# Editing a nanobody against a stress-response A/B barrel domain

The target is a stress-response A/B barrel domain-containing protein from Sphingomonadaceae. The binder is a nanobody of 114 residues, and both chains are numbered sequentially from their first residue.

Target sequence: MAVVAALGSSIIAGRAIAAGSGGRKQMVHHVFFWMKTPGRWTDVDKLIAGLETLRAIPEIRELRIGVPADTENRSVVDGSYGVSELMVFDTVEDQRRYQDHPIHKRFVESCGELWDRVVVYDSIDV

Starting nanobody: QVQLQESGGGLVQAGGSLRLSCAASGSVFSLRFGGWYRQAPGKQREFVAISFLDITVYAGSVKGRFTISRDNAKNTVYLQMNSLEPEDTAVYYCNVLQDGTSYWGQGTQVTVSA

Predicted structure:
């Protein structure tokens, strides 16, 4: 297969794709909430509803809200959280604008008493 | 178990208005959350409006034209749609959340002609 040329395609494409994709390196803001009263579904519903209101924040490219999935129980699987939030932003600055957005501040004000621990994993595309 | 029934869709000329209703029945505990989403052909379902307690939020494309409201005595969520545009053509789905479960209606078609 001669072409890598077109490869150049694969390596150049790898780097060119990475370079081309470099202007498209998005970030993931992945948040896990531990509830003050685990198992109280009315609190879980309230937190999920509060998270849904964040959809009006224009910087958010994708929002997924979840609860622990019923997957095989393995030592590397931490299913002890109550609610998860996954968001995609185009840039780190957009994530910062989200954090400062009035809708986000209202969410924290309305829902912040529902959890006792939050863990955040912010990652950037490779 | 919660059942949702949307109504109020139809054909309307651009500039017109429609009011959608979503009646929740069954084992409804408390209607603290109501939402409206829409899906145009070939597109992903998108957020339109959410009512949560005393908070209302709207997609940018409908803000100022659409109003969500709830009547908790009737377990009903409404969407008032004014100044309709052809781009608002979609199937509109209502959504409520109870006990960690999202419930969805079957949808009501809204068609806005130029």
């Amino acid at each position: 297969m001669a072409v890598v040329a077109a490869l150049g395609s694969s390596i150049i494409a790898g780097r060119a794709i990475a370079a081309g994709s470099g202007g498209r390196k998005q970030m993931v803001h992945h948040v896990f909430f531990w509830m003050k009263t685990p198992g109280r579904w009315t609190d879980v519903d309230k937190l999920i509803a509060g998270l849904e209101t964040l959809r009006a924040i224009p910087e958010i490219r994708e929002l997924r809200i979840g609860v622990p999935a019923d997957t095989e129980n393995r030592s590397v699987v931490d299913g002890s959280y109550g609610v998860s939030e996954l968001m995609v932003f185009d840039t780190v600055e957009d994530q910062r604008r989200y954090q400062d957005h009035p809708i986000h501040k209202r969410f924290v004000e309305s829902c912040g008493e529902l959890w006792d621990r939050v863990v955040v994993y912010d990652s950037i595309d490779v | 178990q919660v059942q949702l029934q949307e109504s109020g869709g139809g054909l309307v000329q651009a500039g017109g208005s429609l009011r959608l209703s979503c009646a929740a029945s069954g084992s409804v505990f408390s209607l603290r959350f109501g939402g409206w989403y829409r899906q145009a052909p070939g597109k992903q379902r998108e957020f339109v409006a959410i009512s949560f307690l005393d908070i209302t939020v709207y997609a940018g494309s409908v803000k100022g034209r659409f109003t969500i409201s709830r009547d908790n005595a009737k377990n009903t969520v409404y969407l008032q749609m004014n100044s309709l545009e052809p781009e608002d053509t979609a199937v509109y789905y209502c959504n409520v959340l109870q006990d960690g479960t999202s419930y969805w209606g079957q949808g009501t078609q809204v068609t806005v002609s130029a």

The site lies mostly on target helices. W41, V44, D45, K46, I48, A49, G50, E52, T53, R55 and A56 form one long stretch, joined by I103, R106, S110 and C111 from further along the chain and by V67 from a loop. It is a mixed surface: greasy and small residues sit among acids (D45, E52) and bases (K46, R55, R106).

The nanobody met it with all three CDRs and two framework residues. F33 in CDR1 lay against A49 and E52. In CDR2, I50, F52, I55 and V57 covered the ground from K46 to R106. In CDR3, L97, D99 and G100 gathered around D45. From the framework, Y37 hydrogen-bonded to E52, and F47 packed against R55 and A56.

Every structure and every binding effect below came from calculation; none was measured at the bench. In each round, one or two edits were made to the template, the best design so far, and the result was compared with it.

## Round 1: D99E

D99 sat in CDR3, and its edit to E came out level with the template in the prediction, so the template stayed as it was. D99 made a backbone hydrogen bond to the target's D45 while its acidic side chain lay near that same acid. E99 kept the backbone bond. Since E is also an acid, the edit probably did little to change the character of this spot.

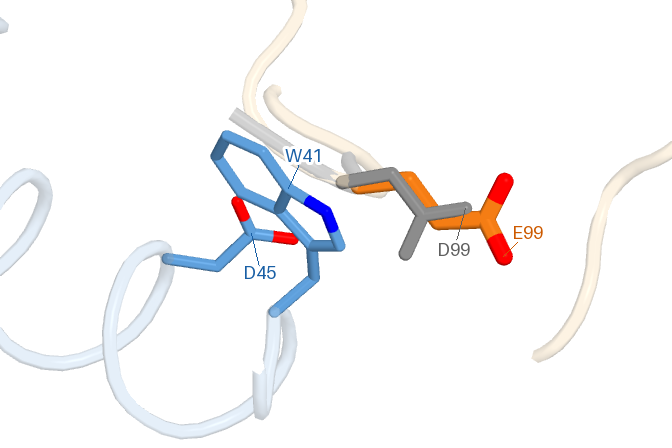
Close-up of D99E, with the old side chain in gray, the new one in orange and target residues W41 and D45 in blue. Only one of the repeated predictions is pictured each time, with dashes for its possible hydrogen bonds; the description keeps to bonds found in a majority of the models.

## Round 2: F33E

The edit put an acid in the middle of CDR1, and it was predicted to impair binding severely. The template was kept. F33 had packed on the target's A49 and E52, whereas E33 could not be placed with any confidence. A likely reason is charge: the edit gave up a greasy aromatic ring for an acid facing the acid E52.

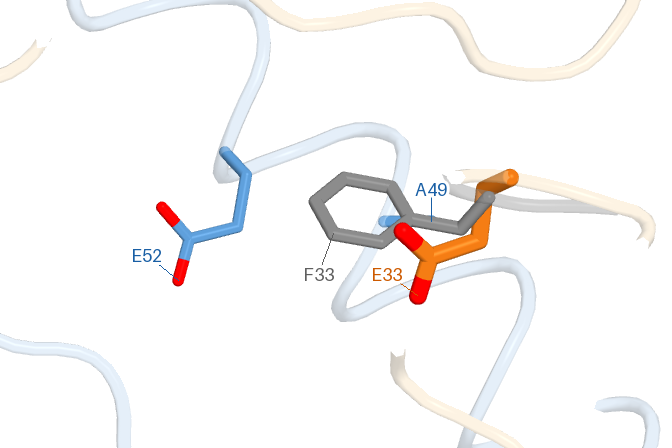
Close-up of F33E, laid onto the earlier design's pose, with target residues A49 and E52.

## Round 3: G100P

Here proline replaced a CDR3 glycine, and computed binding went down by a large margin, leaving the template unchanged. G100 had offered a backbone hydrogen bond to the target's D45. With P100, the model gave no reliable placement, so no contact can be assigned. Proline is much more rigid than glycine, which may be why it did not suit a position that works through its backbone.

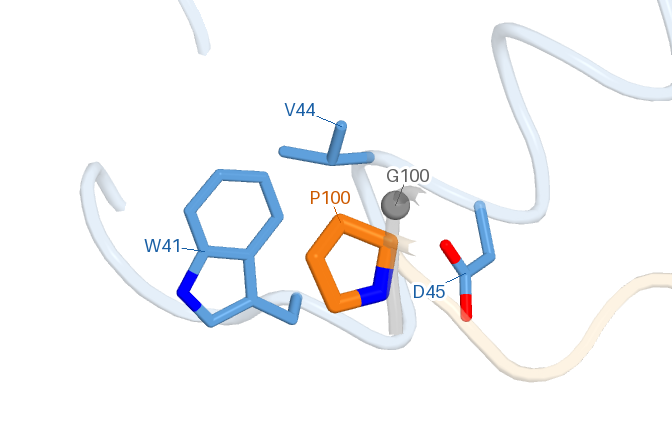
Close-up of G100P, laid onto the earlier design's pose, with target residues W41, V44 and D45.

## Round 4: I55L

I55, in CDR2, was exchanged for its isomer L, and the variant ranked worse than the template, which was retained. I55 had packed on the target's R106. The new complex was not modelled confidently, so the fate of that contact is unknown. The two side chains are equally greasy and differ only in shape, and the contacts do not explain the drop.

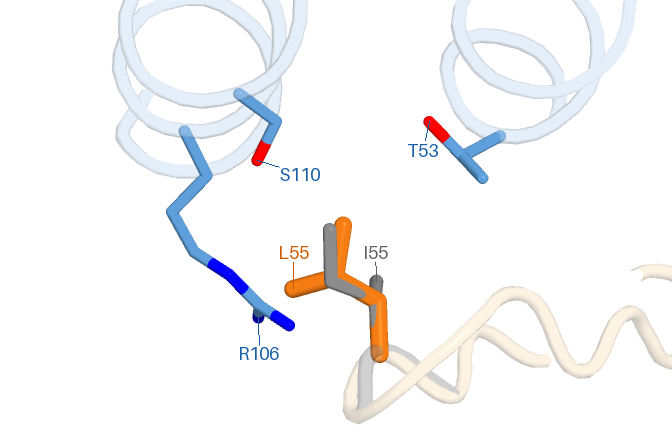
Close-up of I55L, laid onto the earlier design's pose, with target residues T53, R106 and S110.

## Round 5: D99Y

This round returned to position 99 with an aromatic residue, and predicted affinity increased. D99Y became part of the template. The backbone hydrogen bond to the target's D45 was still there, but the binder's acid was gone. Relief from that like charge is a plausible cause, and it fits the earlier result with E99, which had remained acidic.

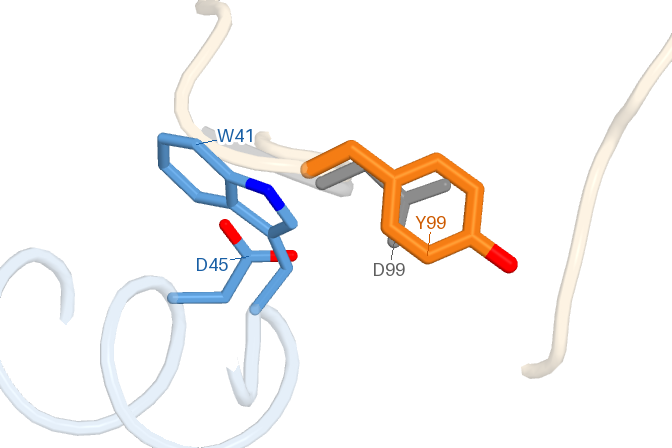
Close-up of D99Y, with target residues W41 and D45.

## Round 6: L97I

L97, near the start of CDR3, was changed to I, and the design came out far ahead in the prediction. The edit was carried forward. I97 packed on the same three target residues as L97 had: D45, I48 and A49. Elsewhere, the side chain of the binder's R32 gained a hydrogen bond to the backbone of the target's T42. These contacts show that I fits here, but they do not account for so large a gain.

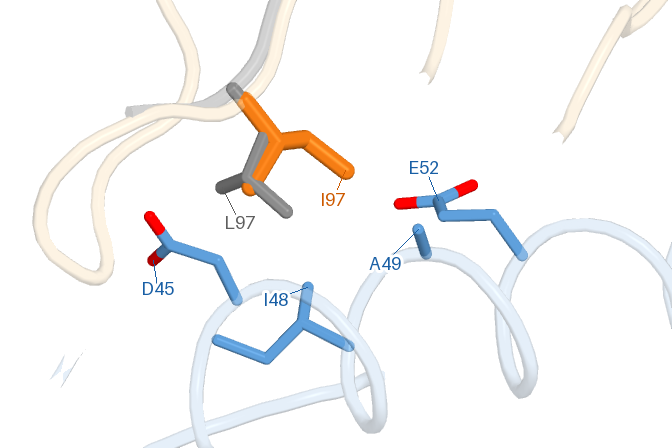
Close-up of L97I, with target residues D45, I48, A49 and E52.

## Round 7: Y58F/G100L

One edit removed a hydroxyl at the edge of CDR2 and the other gave G100 a greasy side chain; together they ranked worse, and the template stood. F58, like Y58, made only slight contact with the target's A56. L100 kept the backbone bond to D45 and added packing on V44. Meanwhile the neighboring I97 lost its contacts with D45 and A49 and picked up E52, while V57 gained I103. The bulk of L100 may have disturbed I97, but the round does not separate the two edits.

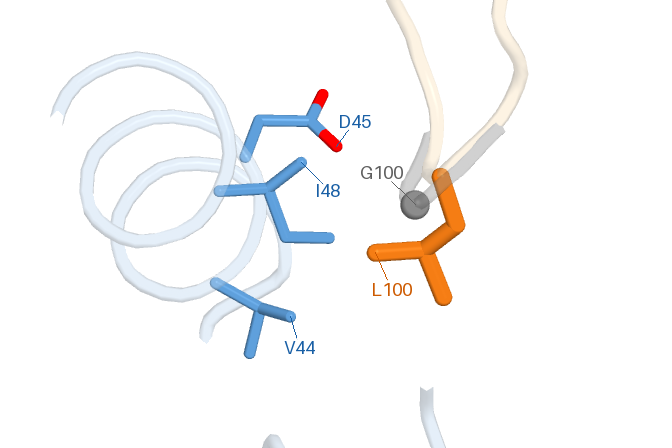
Close-up of G100L, with target residues V44, D45 and I48.

## Round 8: V57W

A small CDR2 side chain was replaced by the largest one available, and computed binding fell sharply. The edit was dropped. V57 had packed on the target's T53 and A56, but W57 had no trustworthy position in the model. Size is the simplest explanation: a spot filled by V may not have had space for W.

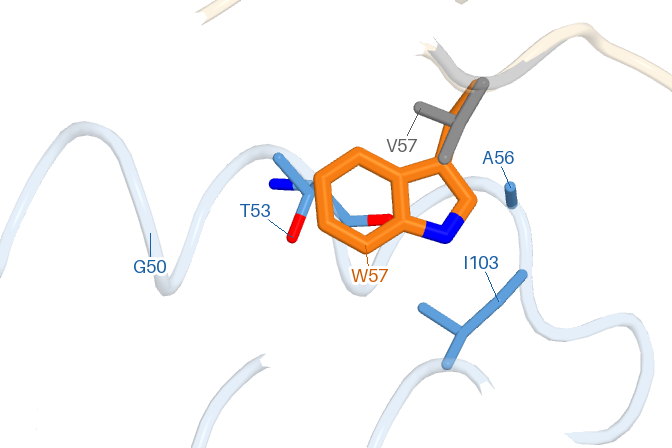
Close-up of V57W, laid onto the earlier design's pose, with target residues G50, T53, A56 and I103.

## Round 9: Y58K/Q98Y

This pair placed a base at the edge of CDR2 and an aromatic ring in CDR3, and it came out behind in the prediction. The template did not change. Position 58 grazed the target's A56 and position 98 grazed D45, both before and after. With such marginal contacts and no visible shift, the structures offer no reason for the loss, nor do they say which edit was responsible.

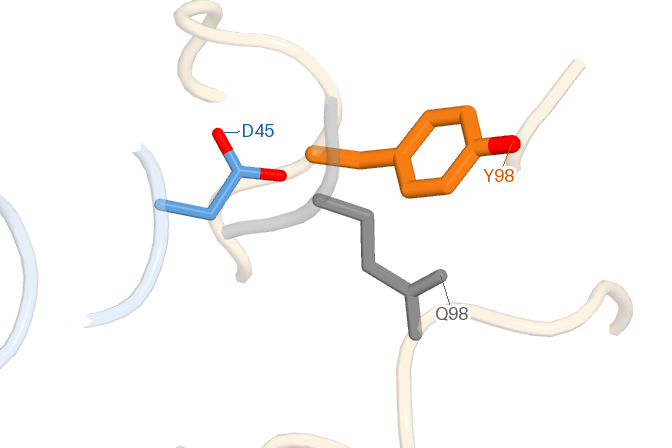
Close-up of Q98Y, with the old binder laid onto the new pose and target residue D45 shown.

## Round 10: F29S/Y99R

Both edits took an aromatic ring away, one from CDR1 and one from CDR3, and the pair was predicted to impair binding badly. Neither was kept. In the template, F29 and Y99 both packed on the target's W41. S29 had no lasting contact with the target, while R99 still reached W41 and held the backbone bond to D45. The bond from R32 to the backbone of T42 also disappeared. Loss of the aromatic F29 beside W41 is a reasonable suspect, though Y99R cannot be cleared.

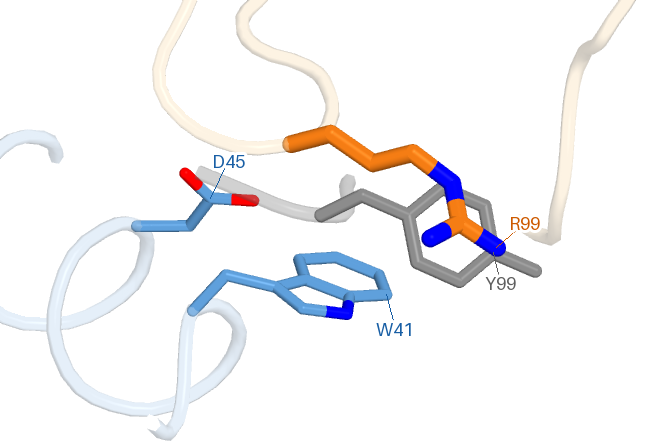
Close-up of Y99R, with target residues W41 and D45.

## Round 11: R32I/F33Y

Two neighbors in CDR1 were edited together, and the design ranked better. Both edits entered the template. R32 had hydrogen-bonded to the backbone of the target's T42; I32 gave that up and packed on K46 instead. Y33 kept the contacts of F33 with A49 and E52, and V57 gained I103. Removing a positive charge near the base K46 may have helped, but the gain belongs to the pair.

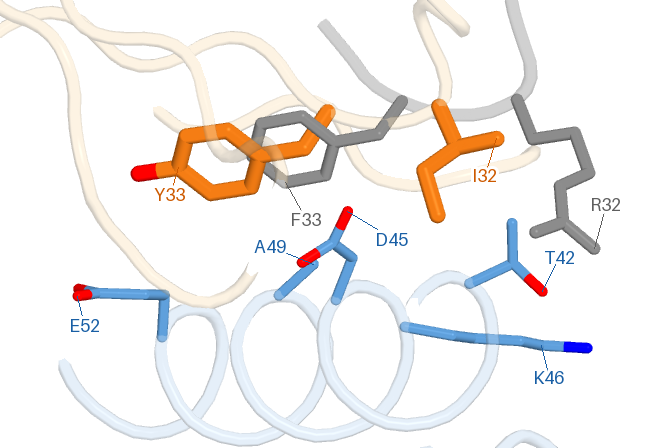
Close-up of R32I and F33Y, with target residues T42, D45, K46, A49 and E52.

## Round 12: I50S

In CDR2, a greasy residue gave way to a small polar one, and predicted affinity decreased. The template was retained. I50 had packed on the target's E52 and T53, while S50 only just reached T53. The smaller side chain probably left part of this surface uncovered.

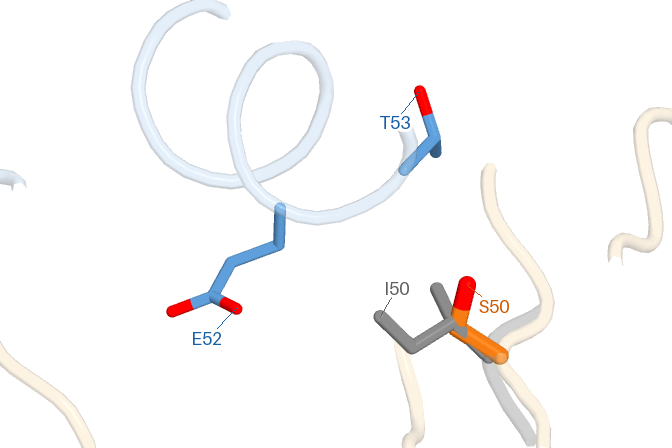
Close-up of I50S, with target residues E52 and T53.

## Round 13: F52Y

This edit added a single hydroxyl to a central CDR2 ring, and the variant ranked worse, so F52 stayed. Y52 held every packing contact of F52, with the target's K46, A49, G50, T53 and C111, and its side chain gained a hydrogen bond to the backbone of K46. On contacts alone it should have done well. Perhaps the added polar group was poorly suited to such a closely packed place.

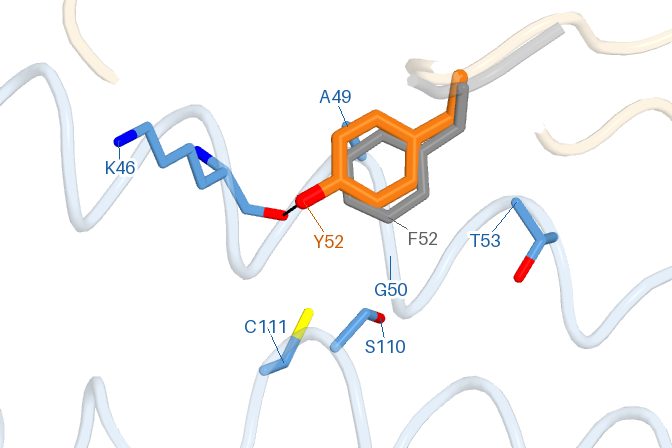
Close-up of F52Y, with target residues K46, A49, G50, T53, S110 and C111.

## Round 14: I55F/S102N

A larger greasy residue in CDR2 was paired with a larger polar one in CDR3, and computed binding hardly moved. The template was left alone. F55 kept the target's R106 and added T53, N102 touched E52 lightly where S102 had no steady contact, and L53 gained packing on K46. The extra contacts brought no predicted benefit, and opposing effects of the two edits could be hidden in the result.

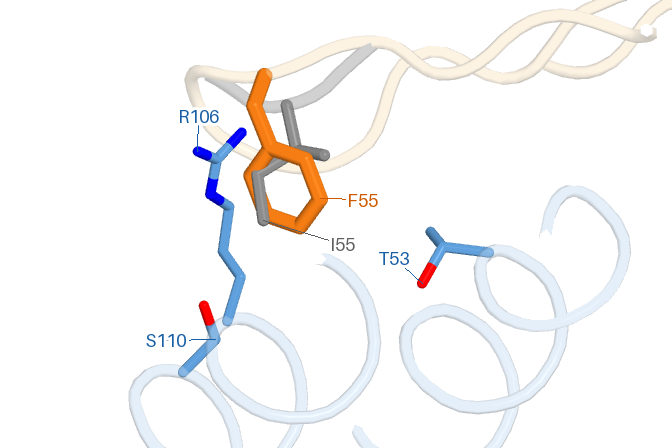
Close-up of I55F, with target residues T53, R106 and S110.

## Round 15: G100K

Position 100 now received a long, positively charged side chain, and the outcome was a draw with the template, which stayed in place. K100 preserved the backbone bond to the target's D45 and packed on V44, while F29 gained T42. The position evidently tolerated a side chain in the model, but added contact did not translate into stronger predicted binding.

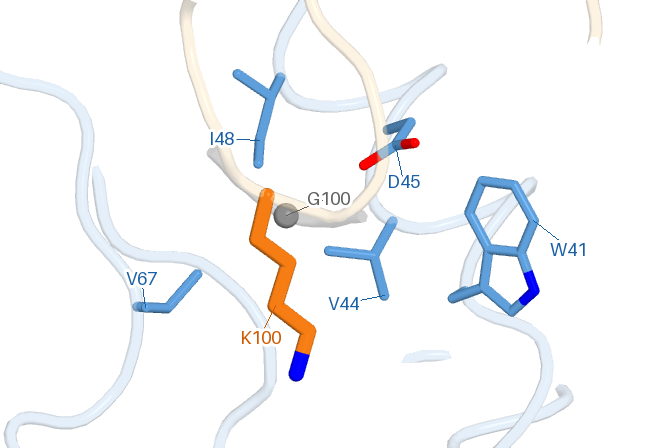
Close-up of G100K, with target residues W41, V44, D45, I48 and V67.

## Round 16: I55L/Y99F

I55L came back, this time alongside the loss of the hydroxyl at position 99, and the pair ranked about even with the template. Neither edit was adopted. L55 packed on the target's R106, just as I55 did. F99 packed on W41 and kept the backbone bond to D45. Both changes were conservative in size and greasiness, which fits a flat result.

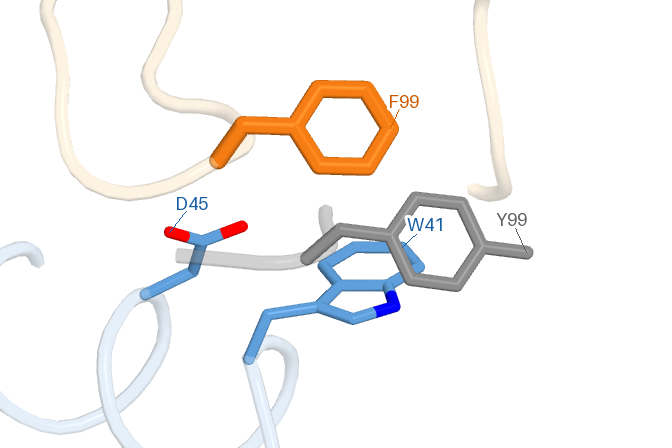
Close-up of Y99F, with target residues W41 and D45.

## The final design

The best design was the template from round 11, which carried R32I, F33Y, L97I and D99Y. It ranked far better than the starting nanobody, and its interface was modelled with confidence.

Final nanobody: QVQLQESGGGLVQAGGSLRLSCAASGSVFSLIYGGWYRQAPGKQREFVAISFLDITVYAGSVKGRFTISRDNAKNTVYLQMNSLEPEDTAVYYCNVIQYGTSYWGQGTQVTVSA

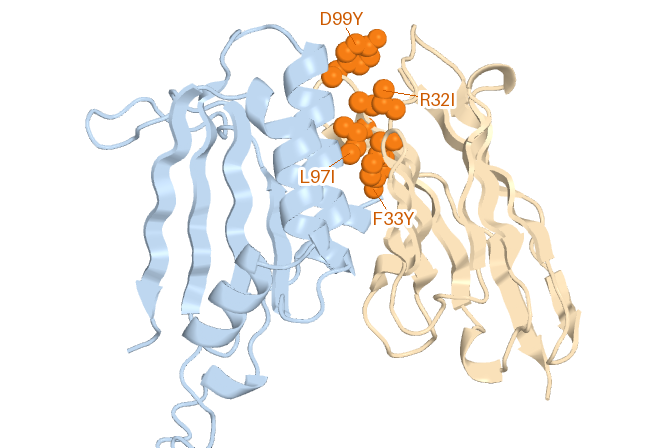
The whole final complex, with the target in pale blue, the binder in pale orange and the side chains that differ from the start as orange spheres.

## What this target wants from a binder

The predictions favor a greasy, closely fitted surface against the target's helices. In CDR2, that means I at position 50 over E52 and T53, F at 52 amid K46, A49, G50, T53 and C111, and a small V at 57 by T53, A56 and I103. S at 50, Y at 52 and W at 57 each lost ground when tried alone. Position 55, over R106, is less clear: L ranked worse alone, yet L and F each came out level when paired with another edit.

In CDR1, position 33 wants an aromatic ring beside A49 and E52, and an acid there should be avoided. I at 32, next to K46, was favored only together with Y33, so its own share is unknown. F29 by W41 looks worth keeping, though its loss was tested only alongside Y99R.

In CDR3, I is favored over L at 97, against D45, I48 and A49. Position 99 does better with neutral, aromatic Y than with an acid near D45, and F appeared to serve about as well. Position 100 should keep its backbone bond to D45: G suits it, K was tolerated, P is best avoided, and L is doubtful because it was tried only with Y58F.

Y37 and F47 also touch the target, at E52, R55 and A56, but they were never edited, so their importance is only inferred from contacts. The broader lesson is that extra contacts did not reliably bring better predicted binding. Here, fit and compatible charge seemed to be the safer guides.